Interviewer: What is the target, and where does the binder sit on it?

Designer: It is a DUF2384 domain-containing protein from Myxococcales. The site combines helical surface, a loop and the C-terminal tail, and the design is a 63-residue minibinder made of strands and helices.

Interviewer: These are the starting sequences.

Target: MAPMDSLTKLLGGRTVLGTTLKNEDDLVELVREGLPYASLERVADGLQLTLDEAADSLRLPRRSLSRRKEKGEKLNPQESERALRLARLAVRAEEVLGDMEKVYRWLRKPNRALGGKPPLSMLDVDVGAAQVEHVLGRIQYGVYS

Binder: MNANVLIVDELDKDTFKLHVDYMDGNEIKALKFEQEGDAKDYEEDDDKAVELAKKLIAEYLAR

What kind of evidence do we have?

Designer: All structures and binding outcomes here are computational estimates, and none has been measured.

Interviewer: Each mutant is built on the running best and compared with it. What happens with A30->Y and K32->V in the binder's third strand?

Designer: A30 lies against target R138 and pairs its backbone with V143. K32 pairs with target V143 and S145, touches G142 through Y144, and hydrogen-bonds to the Q140 backbone. The mutant comes out behind in the prediction. Backbone pairing survives, and binder E10 gains a hydrogen bond to target K102, but the Q140 bond goes, as do the contacts of binder I28 and L31. The strand may sit less snugly, though neither mutation can be singled out.

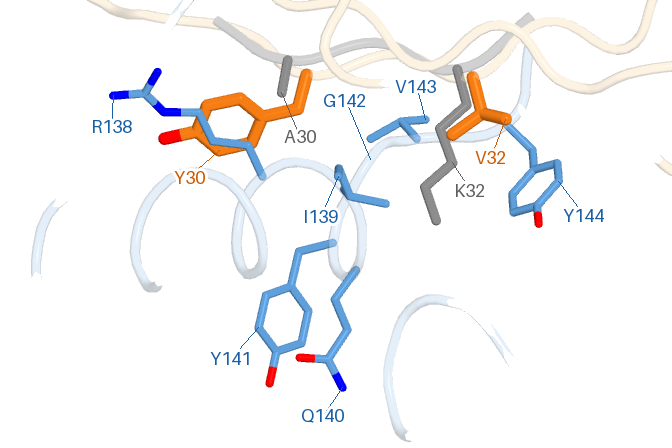
A30->Y and K32->V beside target R138 through Y144, with old side chains gray, new ones orange and target residues blue. Throughout, dashed lines are the polar contacts of just the one model drawn; a bond that most other predictions lack is treated as absent in the text.

Interviewer: What about A30->M alone?

Designer: This replaces the same alanine beside target R138, and is predicted to weaken binding greatly. No reliable bound arrangement emerges. Alanine may suit the close approach of the backbones, but size cannot be the whole explanation, since the mutant with tyrosine still docks.

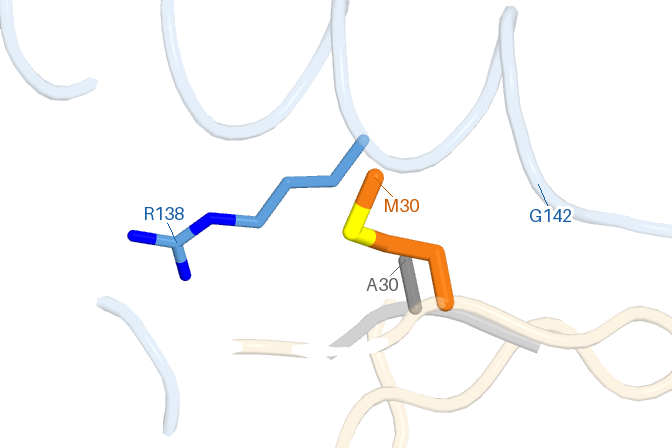
A30->M with target R138 and G142.

Interviewer: How does N4->Q fare in the first strand?

Designer: N4 rests against R112 and A113 in the target's loop. Glutamine falls behind in the prediction. It touches the same residues despite its extra methylene, so the contacts don't explain the loss.

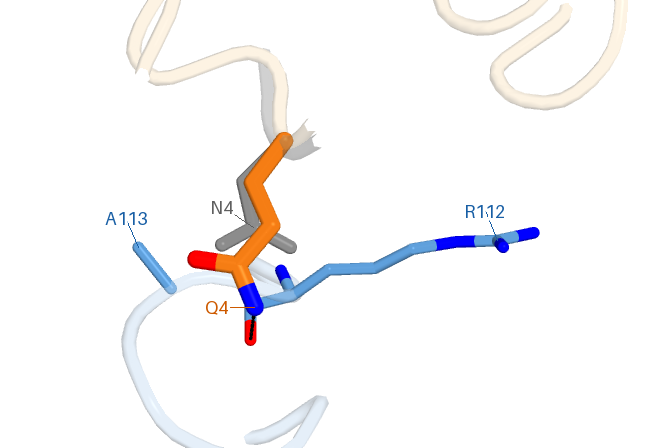
N4->Q next to target R112 and A113.

Interviewer: And F33->Q, in the third strand?

Designer: F33 touches S145, the target's terminal residue. Predicted binding drops sharply, and the mutant cannot be placed with confidence. The aromatic ring may provide packing, against the tail or within the binder, that a flexible polar side chain cannot.

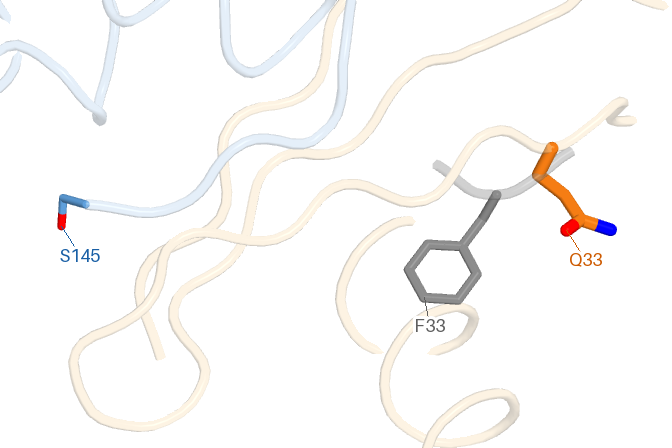
F33->Q beside target S145.

Interviewer: What does I7->G do in the first strand?

Designer: I7 meets a hydrophobic patch formed by target L97, W106 and I139. The prediction is about level, so the starting design remains the running best. Glycine only grazes W106, and binder L31 loses contact with target V143. The contacts don't explain why shedding this packing costs so little.

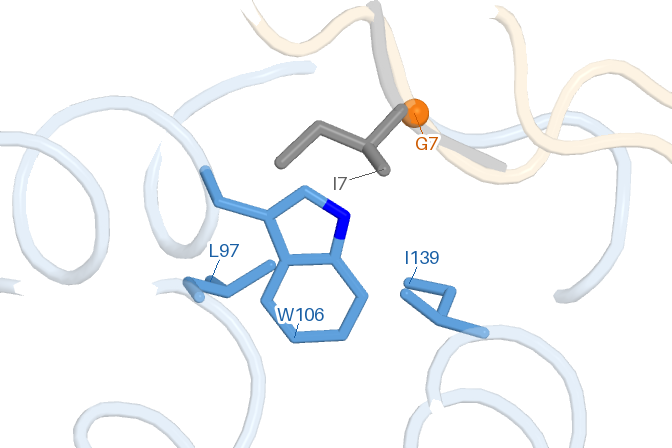
I7->G with target L97, W106 and I139.

Interviewer: What about I28->D in the third strand?

Designer: I28 lies along target R138. The mutant comes out far behind in the prediction, with no dependable pose. An acid near arginine can look attractive, but arginine also has a hydrocarbon stem, which isoleucine may cover better. Aspartate is also a poor strand former.

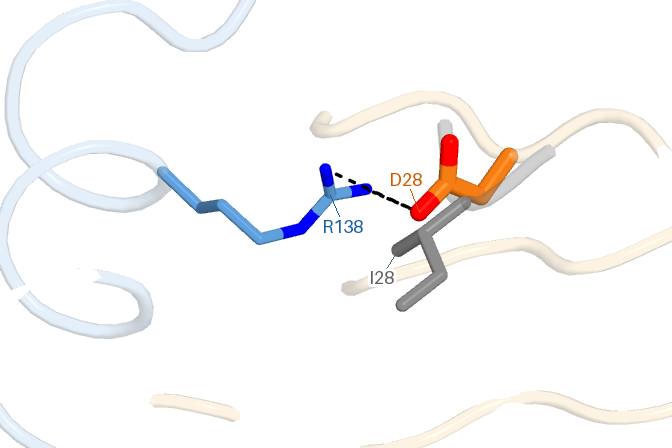
I28->D beside target R138.

Interviewer: And I28->E together with D46->F?

Designer: Besides I28 on target R138, this changes D46 in the binder's second helix, which forms a salt bridge with target R112. The pair is predicted to weaken binding severely, and yields no trustworthy complex. Losing either the nonpolar contact or the charge pair could be responsible.

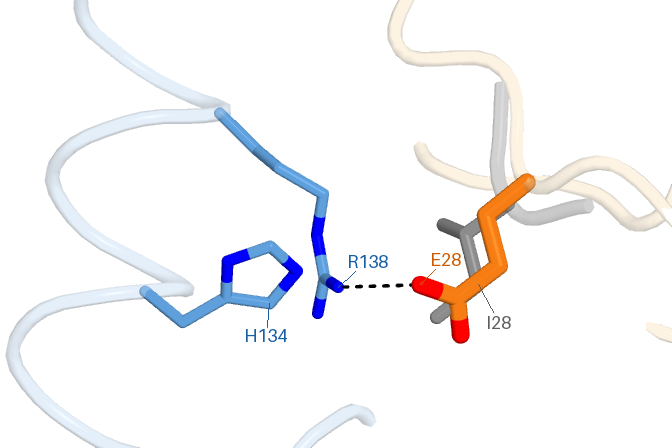
I28->E with target H134 and R138.

Interviewer: What happens with Y60->R, further along that helix?

Designer: Y60 sits against target S145. Arginine puts the design far behind in the prediction and leaves its placement uncertain. As with binder F33, an aromatic ring may help seat the target's tail or support the binder's own fold.

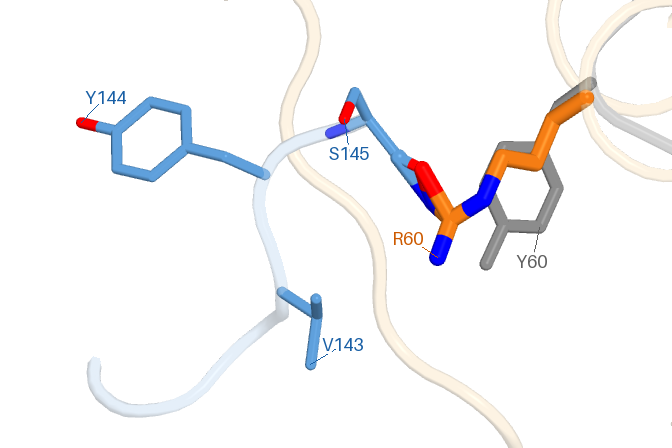
Y60->R near target V143, Y144 and S145.

Interviewer: And E51->K, in the same helix?

Designer: E51 has no persistent contact with the target. Predicted binding is essentially unchanged, and the mutation is not kept. Lysine finds no lasting partner either, which probably explains why reversing the charge matters so little.

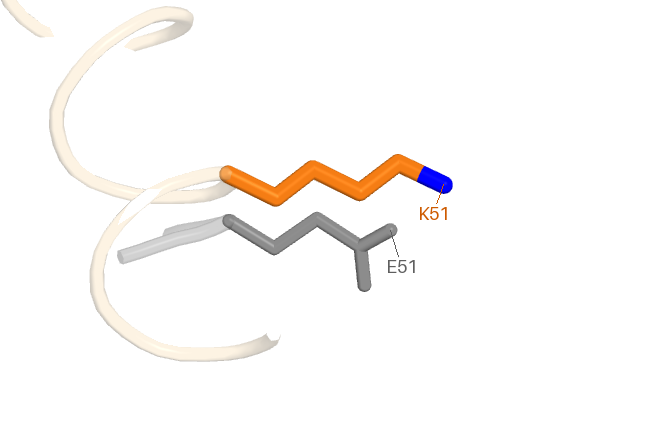
E51->K, with no target residue near enough to draw.

Interviewer: How about N4->L with E44->Q?

Designer: N4 touches target R112 and A113, while E44, in the binder's first helix, has no regular target partner. This mutant trails by a wide margin in the prediction, without a credible docked structure. The loop may prefer a small polar neighbor, but the lost negative charge could also matter.

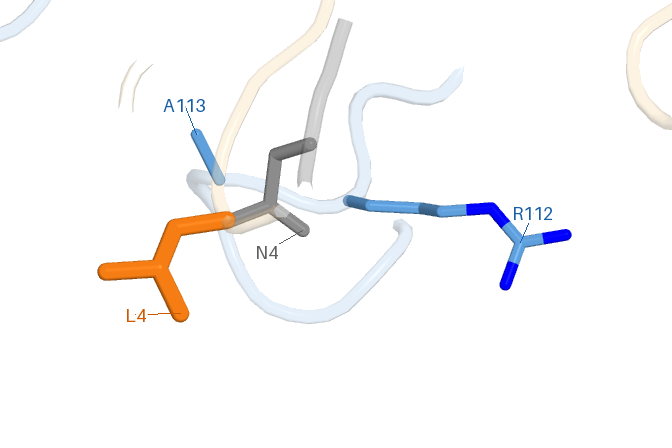
N4->L overlaid on the earlier design's pose, with target R112 and A113.

Interviewer: What do H19->I and D21->I do in the second strand?

Designer: H19 touches target I139 and hydrogen-bonds to its backbone, while D21 lies against target R138 and forms a salt bridge with it. Together the mutations are predicted to weaken binding greatly. There is no reliable pose to inspect, but isoleucine side chains can make neither polar interaction, so at least one of those probably matters.

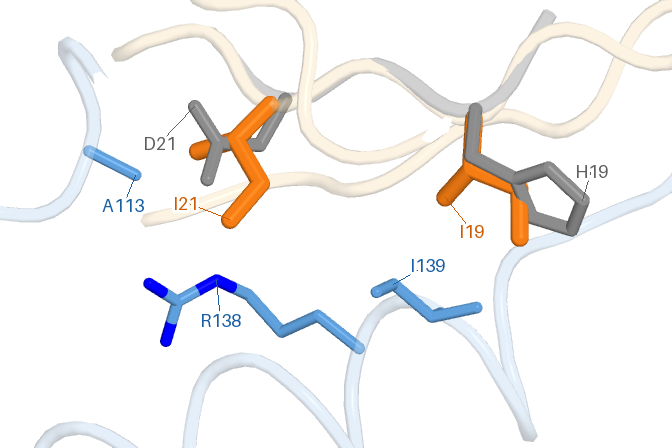
H19->I and D21->I laid onto the earlier design's pose, with target A113, R138 and I139.

Interviewer: What about K32->T?

Designer: K32 is the third-strand lysine that runs along the target's tail and reaches its Q140 backbone. Threonine comes out ahead in the prediction, and this mutant becomes the running best. It keeps the backbone pairing with target V143 and S145 and the contact with Y144, but gives up the Q140 bond. Binder E34 gains a hydrogen bond to Y144. Beta-branched threonine favors strands and may steady the pairing. Valine is also beta-branched, but it appears only alongside A30->Y, so its own effect is unknown.

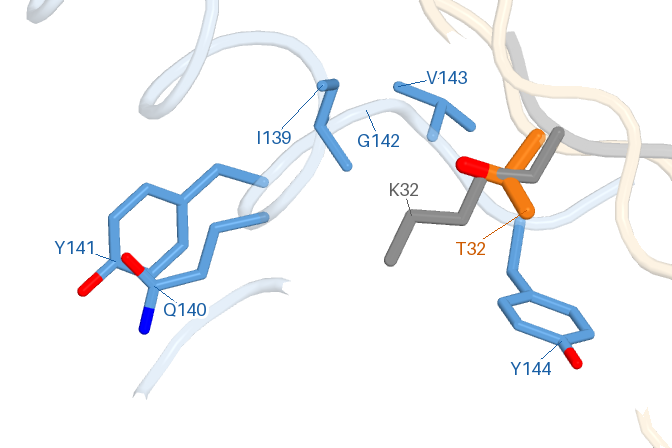
K32->T alongside target I139 through Y144.

Interviewer: With T32 in place, what does E43->D do in the first helix?

Designer: E43 hydrogen-bonds through its backbone to target K109. The shorter acid is predicted to weaken binding. Binder D43 and E44 both form salt bridges with K109, and binder D45 engages target P110 and R112, but binder D46 loses its salt bridge with R112. That bridge may be worth more than the new contacts.

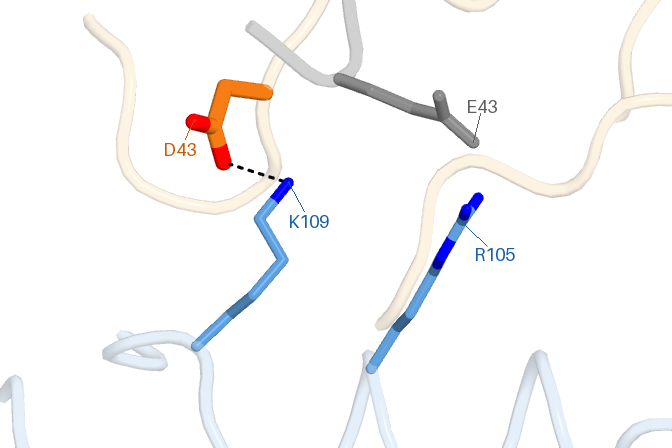
E43->D with target R105 and K109.

Interviewer: And D46->R?

Designer: In the running best, D46 both leans on target R112 and pairs with its charge. The mutant lands far behind in the prediction, with no convincing bound position. Arginine likely replaces attraction with repulsion, which fits the poor showing of the other mutants that lose this bridge.

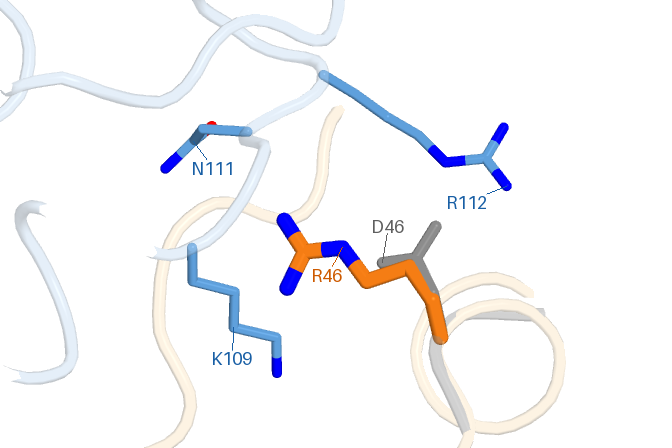
D46->R superimposed on the earlier design's pose, near target K109, N111 and R112.

Interviewer: How does D9->E fare in the first strand?

Designer: D9 forms a salt bridge with target K102. Glutamate comes out behind in the prediction. It carries the same charge but holds no stable contact, suggesting that this bridge depends on side-chain length too.

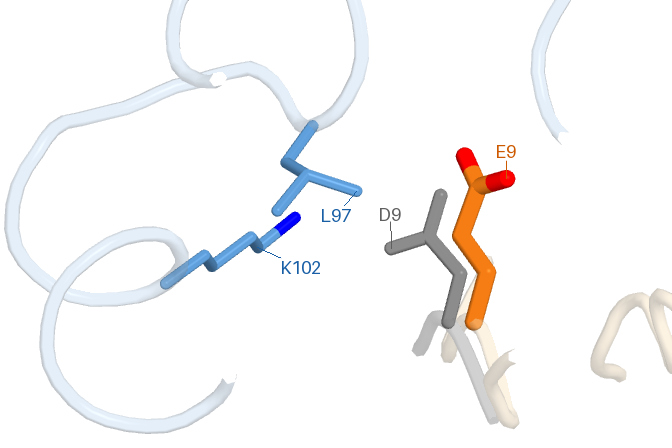
D9->E near target L97 and K102.

Interviewer: What about N4->F with V5->Y, on that strand?

Designer: N4 sits against target R112 and A113, and V5 only brushes target N111. Predicted binding is much weaker, and no well-defined complex results. The large rings may crowd the loop, although their separate effects are unknown.

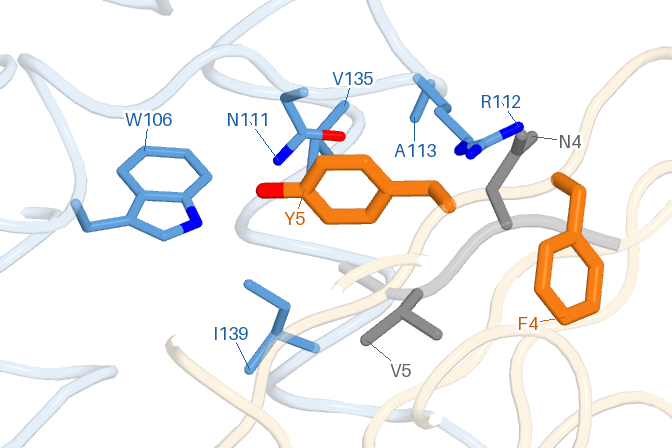
N4->F and V5->Y placed on the earlier design's pose, with target W106, N111, R112, A113, V135 and I139.

Interviewer: And N2->E with I7->F, also on that strand?

Designer: N2 has no consistent target contact, while I7 meets target L97, W106 and I139. The pair is predicted to strengthen binding and joins T32 in the running best. F7 keeps those contacts and also reaches target K102, whereas E2 finds no steady partner. The hydrogen bond to target Y144 now comes from binder K17 instead of E34. Fuller coverage of the patch by the ring is a plausible reason, but neither mutation is tested alone, and the glycine mutant suggests that packing here does not simply track the outcome.

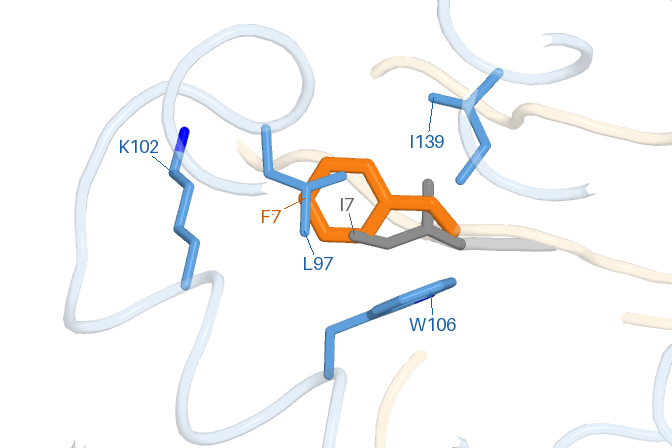
I7->F with target L97, K102, W106 and I139.

Interviewer: Which design is best overall?

Designer: The one carrying N2->E, I7->F and K32->T. It comes out far ahead of the start in the prediction, and its interface is modelled with confidence.

Its sequence is: MEANVLFVDELDKDTFKLHVDYMDGNEIKALTFEQEGDAKDYEEDDDKAVELAKKLIAEYLAR

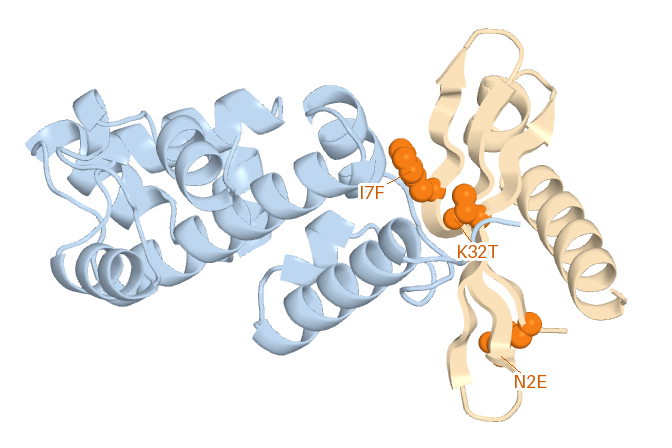
The whole final complex, with the target pale blue, the binder pale orange and side chains that differ from the start as orange spheres.

Interviewer: So what does this target want from a binder?

Designer: The predictions favor a strand that pairs with the backbone of target V143 and S145, with alanine at binder position 30, threonine at 32, and the aromatic F33 and Y60 beside the tail's end. On the target's hydrophobic surface they favor keeping binder L6, which touches V135 and I139 and hydrogen-bonds through its backbone to W106 and N111, though it is never varied. Next to it they favor F7, at least in combination with E2.

They also favor well-placed acids facing the target's basic residues: binder D9 for K102, D21 for R138, and D46 and D47 for R112. Binder E43 meets target K109 and, in the final design, R105. The target's R138 and R112 get nonpolar cover from binder I28 and V50, while binder H19 bonds to the target's I139 backbone and binder N4 fits against the loop.

The predictions argue against enlarging binder positions 4 or 30, putting an acid at 28, making 19 and 21 both hydrophobic, trading the rings at 33 or 60 for flexible polar side chains, or reversing the charge at 46. Even swapping one acid for the other at 9 or 43 is predicted to weaken binding, so reach appears to matter as well as charge.